# Fitting an antibody to the strands of an Hsp20 protein

A lysine sits in the middle of this binding site, offering both a charged tip and a long, greasy stem. It belongs to the target, an Hsp20/alpha crystallin family protein from a Bryobacteraceae bacterium.

Target sequence: MARDREHLPLIYQTLGEPATELAWRPAADIYRTPDGWLLKFELAGVEPEDVSIHVQGCTLTISGVRRDRLADGELRHYSMEISYSRFHRSIQLPSPIDGGSLDVKFHNGILLVRVKNQQEGK

Starting antibody Fv: VH: EVQLVQSGAEVKKPGESLRISCKGSGYTFIFNPFEWVRQMPGKGLEWMGDIYLYNSNTTYSPSFQGHVTISADKSISTAYLQWSSLKASDTAMYYCARWVPSSDDDIMYWGQGTLVTVSS VL: DIVMTQTPLSLPVTPGEPASISCKSSQSLDDSDLGLIFFTWYLQKPGQSPQLLIYWGSERASGVPDRFSGSGSGTDFTLKISRVEAEDVGVYYCQNDLSSPYTFGQGTKLEIK

Here is the predicted structure of the unmutated complex.
């Protein structure tokens, strides 16, 4: 069943406040490779099916949602630092990548995006 | 449940055209390529090329460039391998494969194979 | 093109004994800055499609028993099976994952003797 729809940011953070967009920003490492780039995004607790990747020009953008699977309504909050909400991160690279090819892996909470620049072999 | 399902076995004569298919199902992820691999009878695996559904980028092994066409239909998550004029040397098993990230598993899926027999 | 050379091509083993398969590439498949190895092992059991065993040189794929281990770097890679079982028979292939064409080795046929 295809459910690959655009992820929407959360509009509200708390009851009674004006609607705001709340998104956490995953940490990222960027490596140059012989054929392009390797991008690492720290997405602990995120499911691969909840990740969207968009490439335009020199920009790679990831977005999605991190869901709290422990929530059952009986827990009282004491100290909450982990964001269980939508996330968004854009990476601007020094050259265009929208003609390239993307290989994606998800391993140990790390999203690995291998960007292979334009096809060299005819 | 993730699957790669290939079209059925084919028996053809030299000079005939053929298109075989590999349909992915059970996932929503559109990145990572569909890869085509040939195995001639009694021989090893040969990487033929790949295609990325989201932008139709296609790469061929030099050994297969100009001899086959790799294409795709993104709307049905299907990759194709096509010959305009088959030769007896095209007799082989053809596999498709794809890496699909899901639920923290590092999984590469393979189709069941399509046996193509070309004989006069 | 990166040439992948496997040895041995035929490997008869006694059940319960260890097995070792070598694969050499014509150029380095690792990136010292990344710590990644662009090298993969597969098993094709008789009458079946290939299946992934090891990727990135040493990472076992989901569902692969821990008796399988991959090691090596640069141009020299090894697949070890600590105790061969009957279901391990088949042909083992290595593959270059660094650059197109993503070439395979010739295969190593593991048989029970």
């Amino acid at each position: 069943m295809a459910r690959d729809r655009e992820h929407l940011p959360l509009i509200y953070q708390t009851l009674g406040e004006p609607a705001t967009e709340l998104a956490w920003r995953p940490a990222a490492d960027i490596y140059r490779t012989p054929d392009g780039w390797l991008l690492k995004f720290e997405l602990a607790g995120v499911e691969p099916e909840d990740v969207s990747i968009h490439v335009q020009g020199c920009t790679l953008t990831i977005s999605g949602v991190r869901r709290d699977r422990l929530a059952d309504g009986e827990l009282r909050h004491y100290s909450m630092e982990i964001s269980y909400s939508r996330f968004h991160r854009s990476i601007q690279l020094p050259s265009p990548i929208d003609g390239g090819s993307l290989d994606v892996k998800f391993h140990n909470g790390i999203l690995l995006v291998r960007v292979k620049n334009q096809q060299e072999g005819k | 449940e993730v699957q790669l399902v290939q079209s059925g076995a084919e028996v053809k004569k030299p000079g005939e055209s053929l298109r075989i298919s590999c349909k992915g199902s059970g996932y929503t992820f559109i990145f990572n390529p569909f890869e085509w691999v040939r195995q001639m009878p009694g021989k090893g695996l040969e990487w033929m090329g790949d295609i990325y559904l989201y932008n139709s980028n296609t790469t061929y092994s030099p050994s297969f460039q100009g001899h086959v066409t790799i294409s795709a239909d993104k709307s049905i998550s299907t990759a194709y391998l096509q010959w305009s004029s088959l030769k007896a040397s095209d007799t082989a098993m053809y596999y498709c494969a794809r890496w699909v990230p899901s639920s923290d598993d590092d999984i590469m899926y393979w189709g069941q194979g399509t046996l193509v027999t070309v004989s006069s | 093109d990166i040439v992948m050379t496997q040895t041995p091509l035929s490997l008869p083993v006694t059940p319960g004994e260890p097995a070792s398969i070598s694969c050499k590439s014509s150029q380095s498949l690792d990136d010292s800055d990344l710590g990644l190895i662009f090298f993969t092992w597969y098993l094709q059991k008789p009458g079946q499609s290939p299946q992934l065993l090891i990727y990135w040189g040493s990472e076992r794929a989901s569902g692969v028993p821990d008796r399988f281990s991959g090691s090596g770097s640069g141009t020299d890679f090894t697949l070890k099976i600590s105790r061969v079982e009957a279901e391990d028979v088949g042909v083992y292939y290595c593959q270059n994952d660094l650059s197109s064409p993503y070439t395979f080795g010739q295969g190593t046929k593991l048989e029970i003797k």

Every structure and binding outcome here is computed, not measured. Antibody residues carry a VH or VL label and are numbered sequentially along each chain; unlabelled residues are the target's.

That lysine, Lys105, starts out against VH Trp99 and VL Trp56. Next door, VH Asn32 hydrogen-bonds to the Val104 backbone, while VH Phe29 and VH Phe31 cover Ile53 and Val104. Each mutant is built on the template, the best design so far.

## VH Asn32→Ile + VH Thr59→Tyr + VL Trp56→Arg + VL Asp97→Glu

This mutant ranks far lower than the starting design, and its position on the target is uncertain. Isoleucine cannot make the side-chain hydrogen bond from VH Asn32 to Val104, and arginine would put a positive charge near Lys105. Either could contribute.

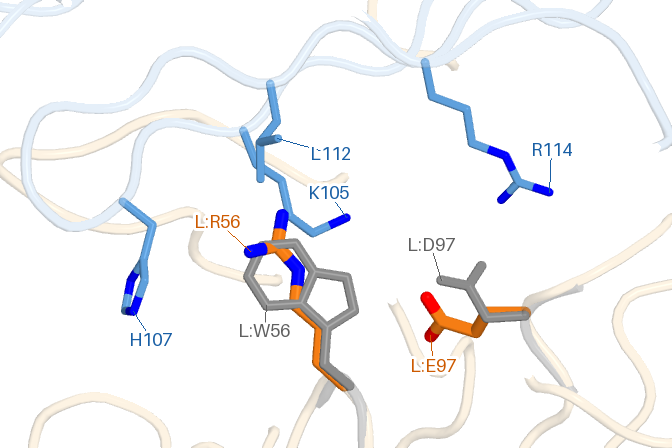
VL Trp56→Arg + VL Asp97→Glu overlaid on the template's pose, with old side chains gray, new ones orange, and target Lys105, His107, Leu112 and Arg114 blue. The close-ups each come from a single predicted structure, whose polar contacts are dashed; some don't hold up in repeat predictions, and the text doesn't count them.

## VH Asp106→Asn + VL Phe38→Tyr

The pair is predicted to be advantageous and becomes the template. VH Asp106 only grazes Phe106 and His107, whereas the neutral asparagine rests against Lys105 and hydrogen-bonds to the Phe106 backbone. Its amide can donate a hydrogen bond, which aspartate cannot. VL Tyr38 keeps the old ring's contact with Arg114, so the asparagine looks the likelier contributor, though neither swap is tested alone.

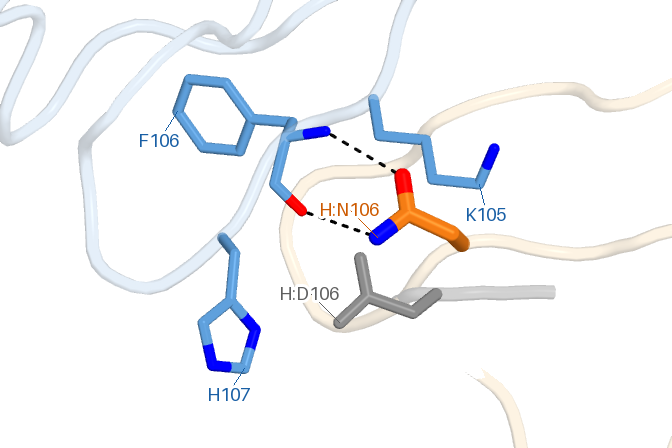
VH Asp106→Asn beside target Lys105, Phe106 and His107.

## VH Phe31→Ile + VH Ser102→Thr + VL Asp31→Phe + VL Leu98→Phe

This mutant is predicted to bind more tightly, and all its swaps carry forward. VL Asp31 has no steady partner, but phenylalanine there lies against Thr33, Pro34, Asp35 and Arg114. VH Ile31 keeps Ile53 and trades Ser52 for the hydrophobic Leu102 and Val104.

VH Thr102 stays peripheral, and VL Phe98 retains a backbone hydrogen bond to Arg114. Elsewhere, VH Tyr52 gains hydrogen bonds to Asp103 and Lys116. Better burial of nonpolar surface plausibly helps, but the credit belongs to the group.

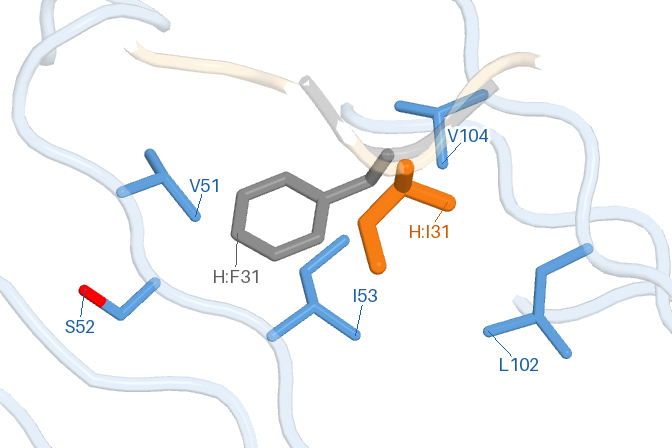
VH Phe31→Ile among target Ser52, Ile53, Leu102 and Val104.

## VH Phe29→Ser + VH Asn32→Val + VH Asn106→Leu + VL Tyr55→Gly

These swaps are predicted to be severely damaging, and no reliable complex emerges. They remove the rings that cover Val51, Ile53 and Val104 and flank Lys105, along with the amides that bond to the Val104 and Phe106 backbone. Packing and hydrogen bonding probably suffer together.

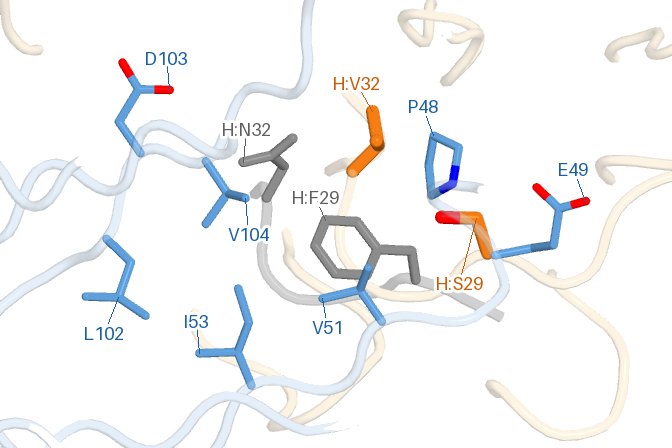
VH Phe29→Ser + VH Asn32→Val near target Val51, Ile53 and Val104.

## VH Trp99→Glu + VH Asn106→Glu

Predicted binding is much weaker. Both glutamates form salt bridges with Lys105, which sounds attractive. However, VH Glu99 also sits near the negatively charged Asp103, the tryptophan's broad ring is gone, and the Phe106 backbone bond is lost. The new charge pairs apparently cannot repay those costs.

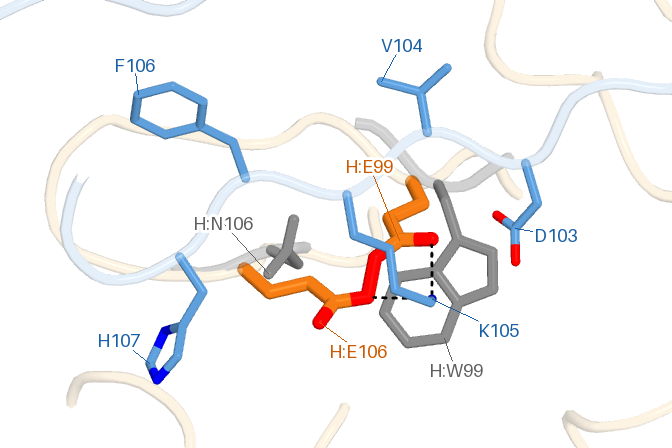
VH Asn106→Glu + VH Trp99→Glu with target Asp103, Lys105 and Phe106.

## VH Pro33→Tyr + VH Trp99→Asp + VL Phe31→Leu + VL Tyr38→Trp

The combination ranks far below the template. VH Asp99 pairs with Lys105 but again brings like charge close to Asp103. VL Leu31 holds Thr33 and Pro34 while losing Asp35 and Arg114, and VH Tyr52 loses its bonds to Asp103 and Lys116. VH Tyr33 adds packing against Ser101 and Asp103, and VL Trp38 stays on Arg114, but the losses seem to dominate.

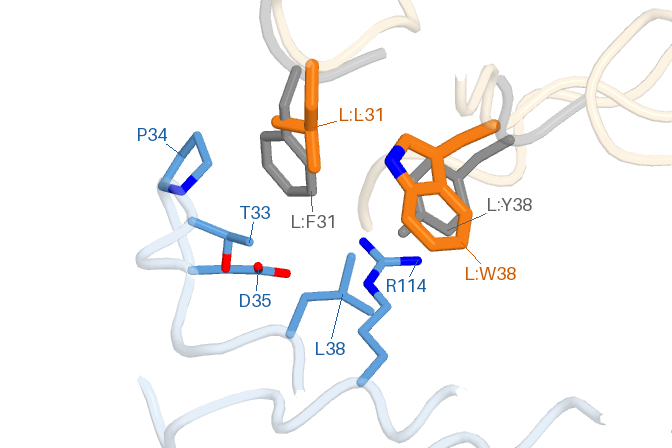
VL Phe31→Leu + VL Tyr38→Trp near target Thr33, Pro34, Asp35 and Arg114.

## VH Asn32→Ile + VH Tyr52→Leu + VL Phe31→Asn + VL Tyr55→Glu

This mutant is predicted to bind far more weakly and cannot be placed with confidence. The VH swaps remove groups that hydrogen-bond to Val104, Asp103 and Lys116. The VL swaps put polar side chains where rings meet Pro34 and Lys105. Each chain may lose chemistry suited to its patch.

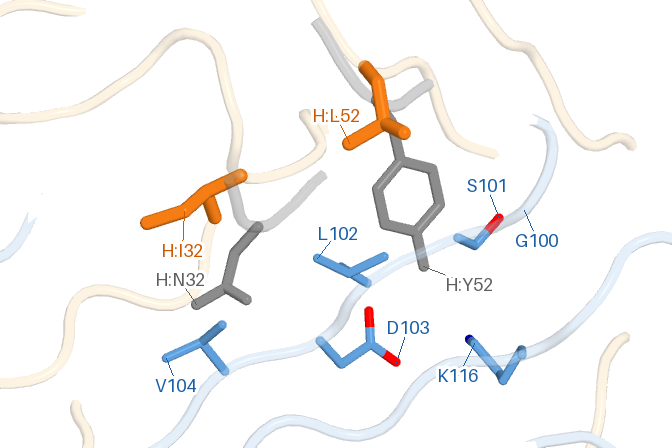
VH Tyr52→Leu + VH Asn32→Ile overlaid on the template's pose, with target Asp103, Val104 and Lys116.

## VH Asn32→Val + VH Thr102→Ser

The pair ranks lower. VH Val32 still touches Val104 but cannot bond to its backbone as asparagine does, and VH Tyr52 loses its bonds to Asp103 and Lys116. VH position 102 makes little contact either way, so the missing amide is the likelier cause.

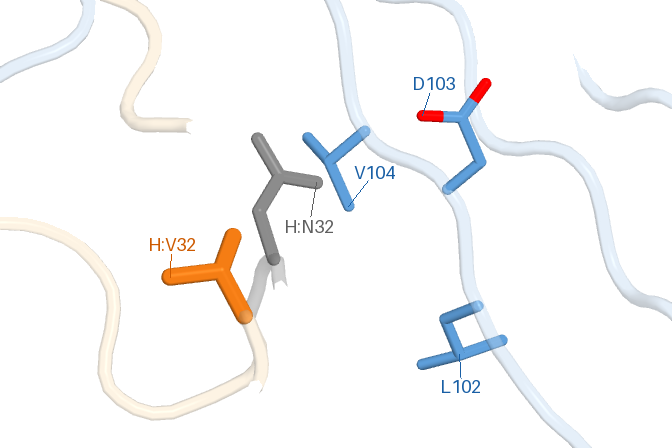
VH Asn32→Val beside target Leu102, Asp103 and Val104.

## VH Pro101→Tyr + VH Asn106→Gln

Together these are predicted to be highly damaging, leaving no trustworthy pose to inspect. In the template, VH Pro101 nestles against Pro48 and Lys105. A bulky tyrosine may disturb that fit, while the longer glutamine may misplace the amide that reaches Phe106.

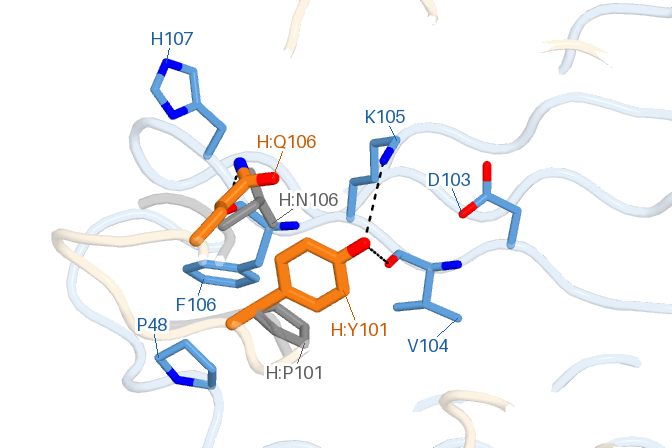
VH Pro101→Tyr + VH Asn106→Gln near target Pro48, Lys105 and Phe106.

## VH Asn55→Ile + VH Asn57→Asp + VL Phe31→Tyr + VL Tyr55→Lys

The mutant ranks far lower, with its binding geometry unresolved. The template's VH Asn55 and VH Asn57 hold the stretch from Asp98 to Ser101 through hydrogen bonds, which these swaps could disrupt. VL Lys55 might also repel Lys105.

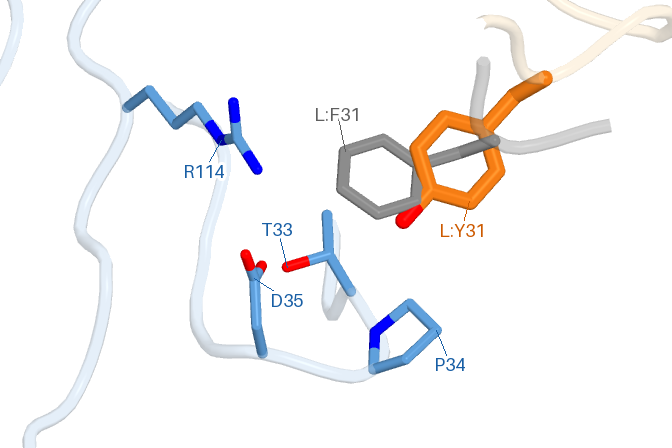
VL Phe31→Tyr overlaid on the template's pose, with target Thr33, Pro34, Asp35 and Arg114.

## VH Pro101→Tyr + VL Leu36→Trp

Much weaker binding is predicted, again without a dependable pose. VL Leu36 only brushes Leu38, so its contacts explain little. Both mutants carrying VH Tyr101 fare poorly, suggesting that the compact, rigid proline matters, although neither isolates it.

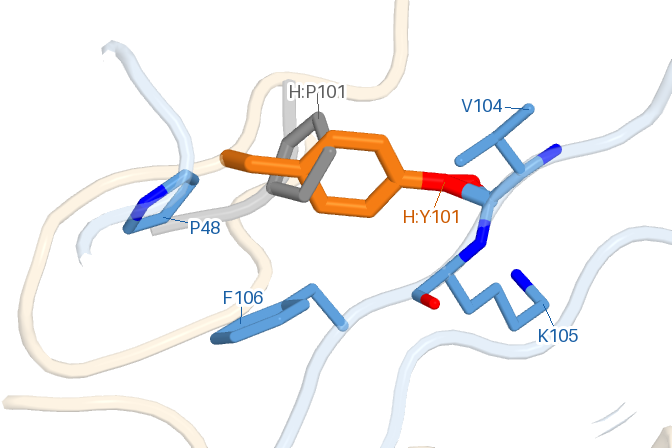
VH Pro101→Tyr with target Pro48, Val104, Lys105 and Phe106.

## VH Phe29→Tyr + VH Trp99→Asp

This pair is predicted to be strongly damaging. VH Tyr29 loses the phenylalanine's hold on Val51, Ile53 and Val104, perhaps because a hydroxyl suits that greasy patch poorly. VH Asp99 exchanges packing against Lys105 for a salt bridge, which does not rescue the mutant.

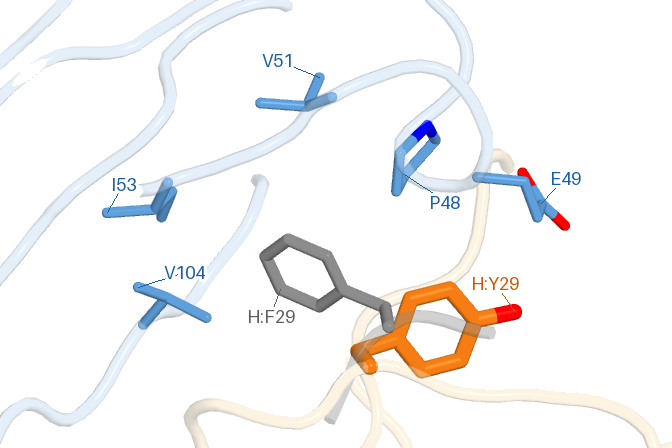
VH Phe29→Tyr near target Val51, Ile53 and Val104.

## VH Asn32→Tyr + VH Tyr54→Gln

These swaps rank far lower. VH Tyr32 touches Val104 without the backbone hydrogen bond. VH Gln54 gives up the tyrosine's bonds to the Gly100 and Leu102 backbone and merely skims Ile53 through Val55. The grip along the target's main chain appears to loosen.

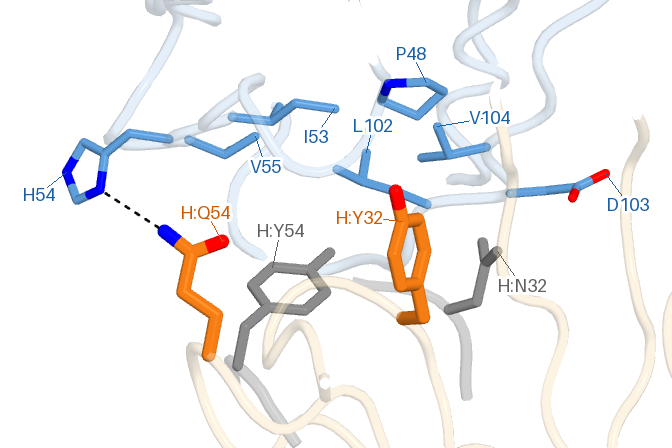
VH Tyr54→Gln + VH Asn32→Tyr with target Ile53, His54, Leu102 and Val104.

## VH Asn106→Lys + VL Leu34→Val

The mutant is predicted to bind much more weakly. VH Lys106 loses the asparagine's contacts with Lys105 and Phe106, possibly through extra length and charge repulsion. VL Val34 keeps the target's Tyr31 and adds Leu38, so suspicion falls mainly on the VH swap.

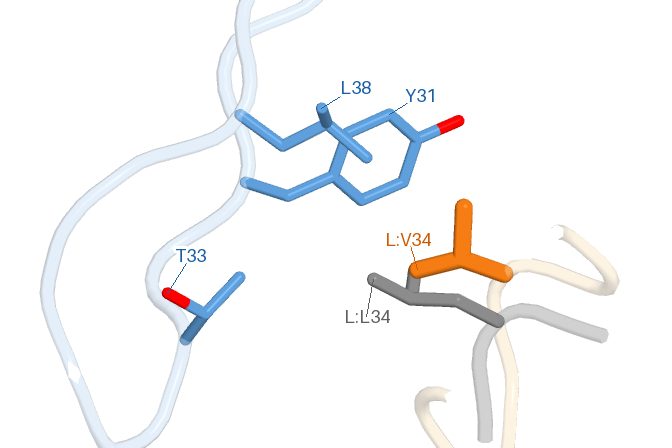
VL Leu34→Val beside target Tyr31, Thr33 and Leu38.

## What this target wants

The best design ranks far higher than the start. It carries VH Phe31→Ile + VH Ser102→Thr + VH Asp106→Asn + VL Asp31→Phe + VL Phe38→Tyr + VL Leu98→Phe.

Final sequence: VH: EVQLVQSGAEVKKPGESLRISCKGSGYTFIINPFEWVRQMPGKGLEWMGDIYLYNSNTTYSPSFQGHVTISADKSISTAYLQWSSLKASDTAMYYCARWVPTSDDNIMYWGQGTLVTVSS VL: DIVMTQTPLSLPVTPGEPASISCKSSQSLDFSDLGLIYFTWYLQKPGQSPQLLIYWGSERASGVPDRFSGSGSGTDFTLKISRVEAEDVGVYYCQNDFSSPYTFGQGTKLEIK

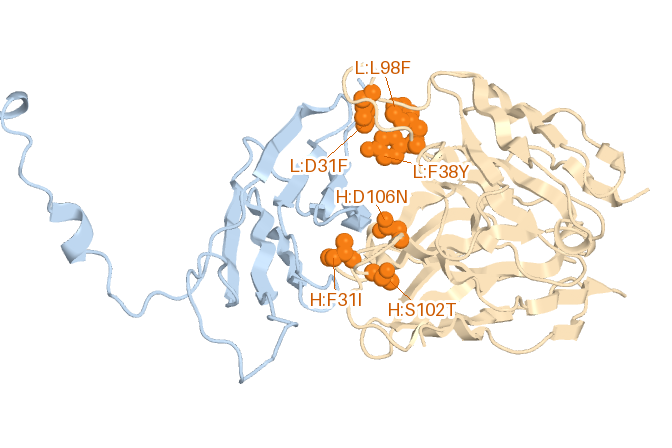
The whole final complex, with the target pale blue, the binder pale orange and side chains changed from the start as orange spheres.

The predictions favor a binder that hydrogen-bonds to the target's backbone: VH Asn32 at Val104, VH Asn106 at Phe106, and VH Tyr54, VH Asn55 and VH Asn57 around Gly100. VH Tyr52 adds bonds to Asp103 and Lys116.

They also favor nonpolar packing, with VH Phe29 and VH Ile31 on the Ile53 and Val104 patch, VH Pro101 against Pro48, and VL Phe31 between Pro34 and Arg114. Around Lys105, the preferred partners are the rings of VH Trp99, VL Tyr55 and VL Trp56.

Because the swaps come in groups, each preference is an inference. Still, the predictions argue against replacing the backbone-binding asparagines, making VH position 29 polar, enlarging VH Pro101, or trading those rings for charges, particularly an acid at VH position 99, where reaching Lys105 also means approaching Asp103.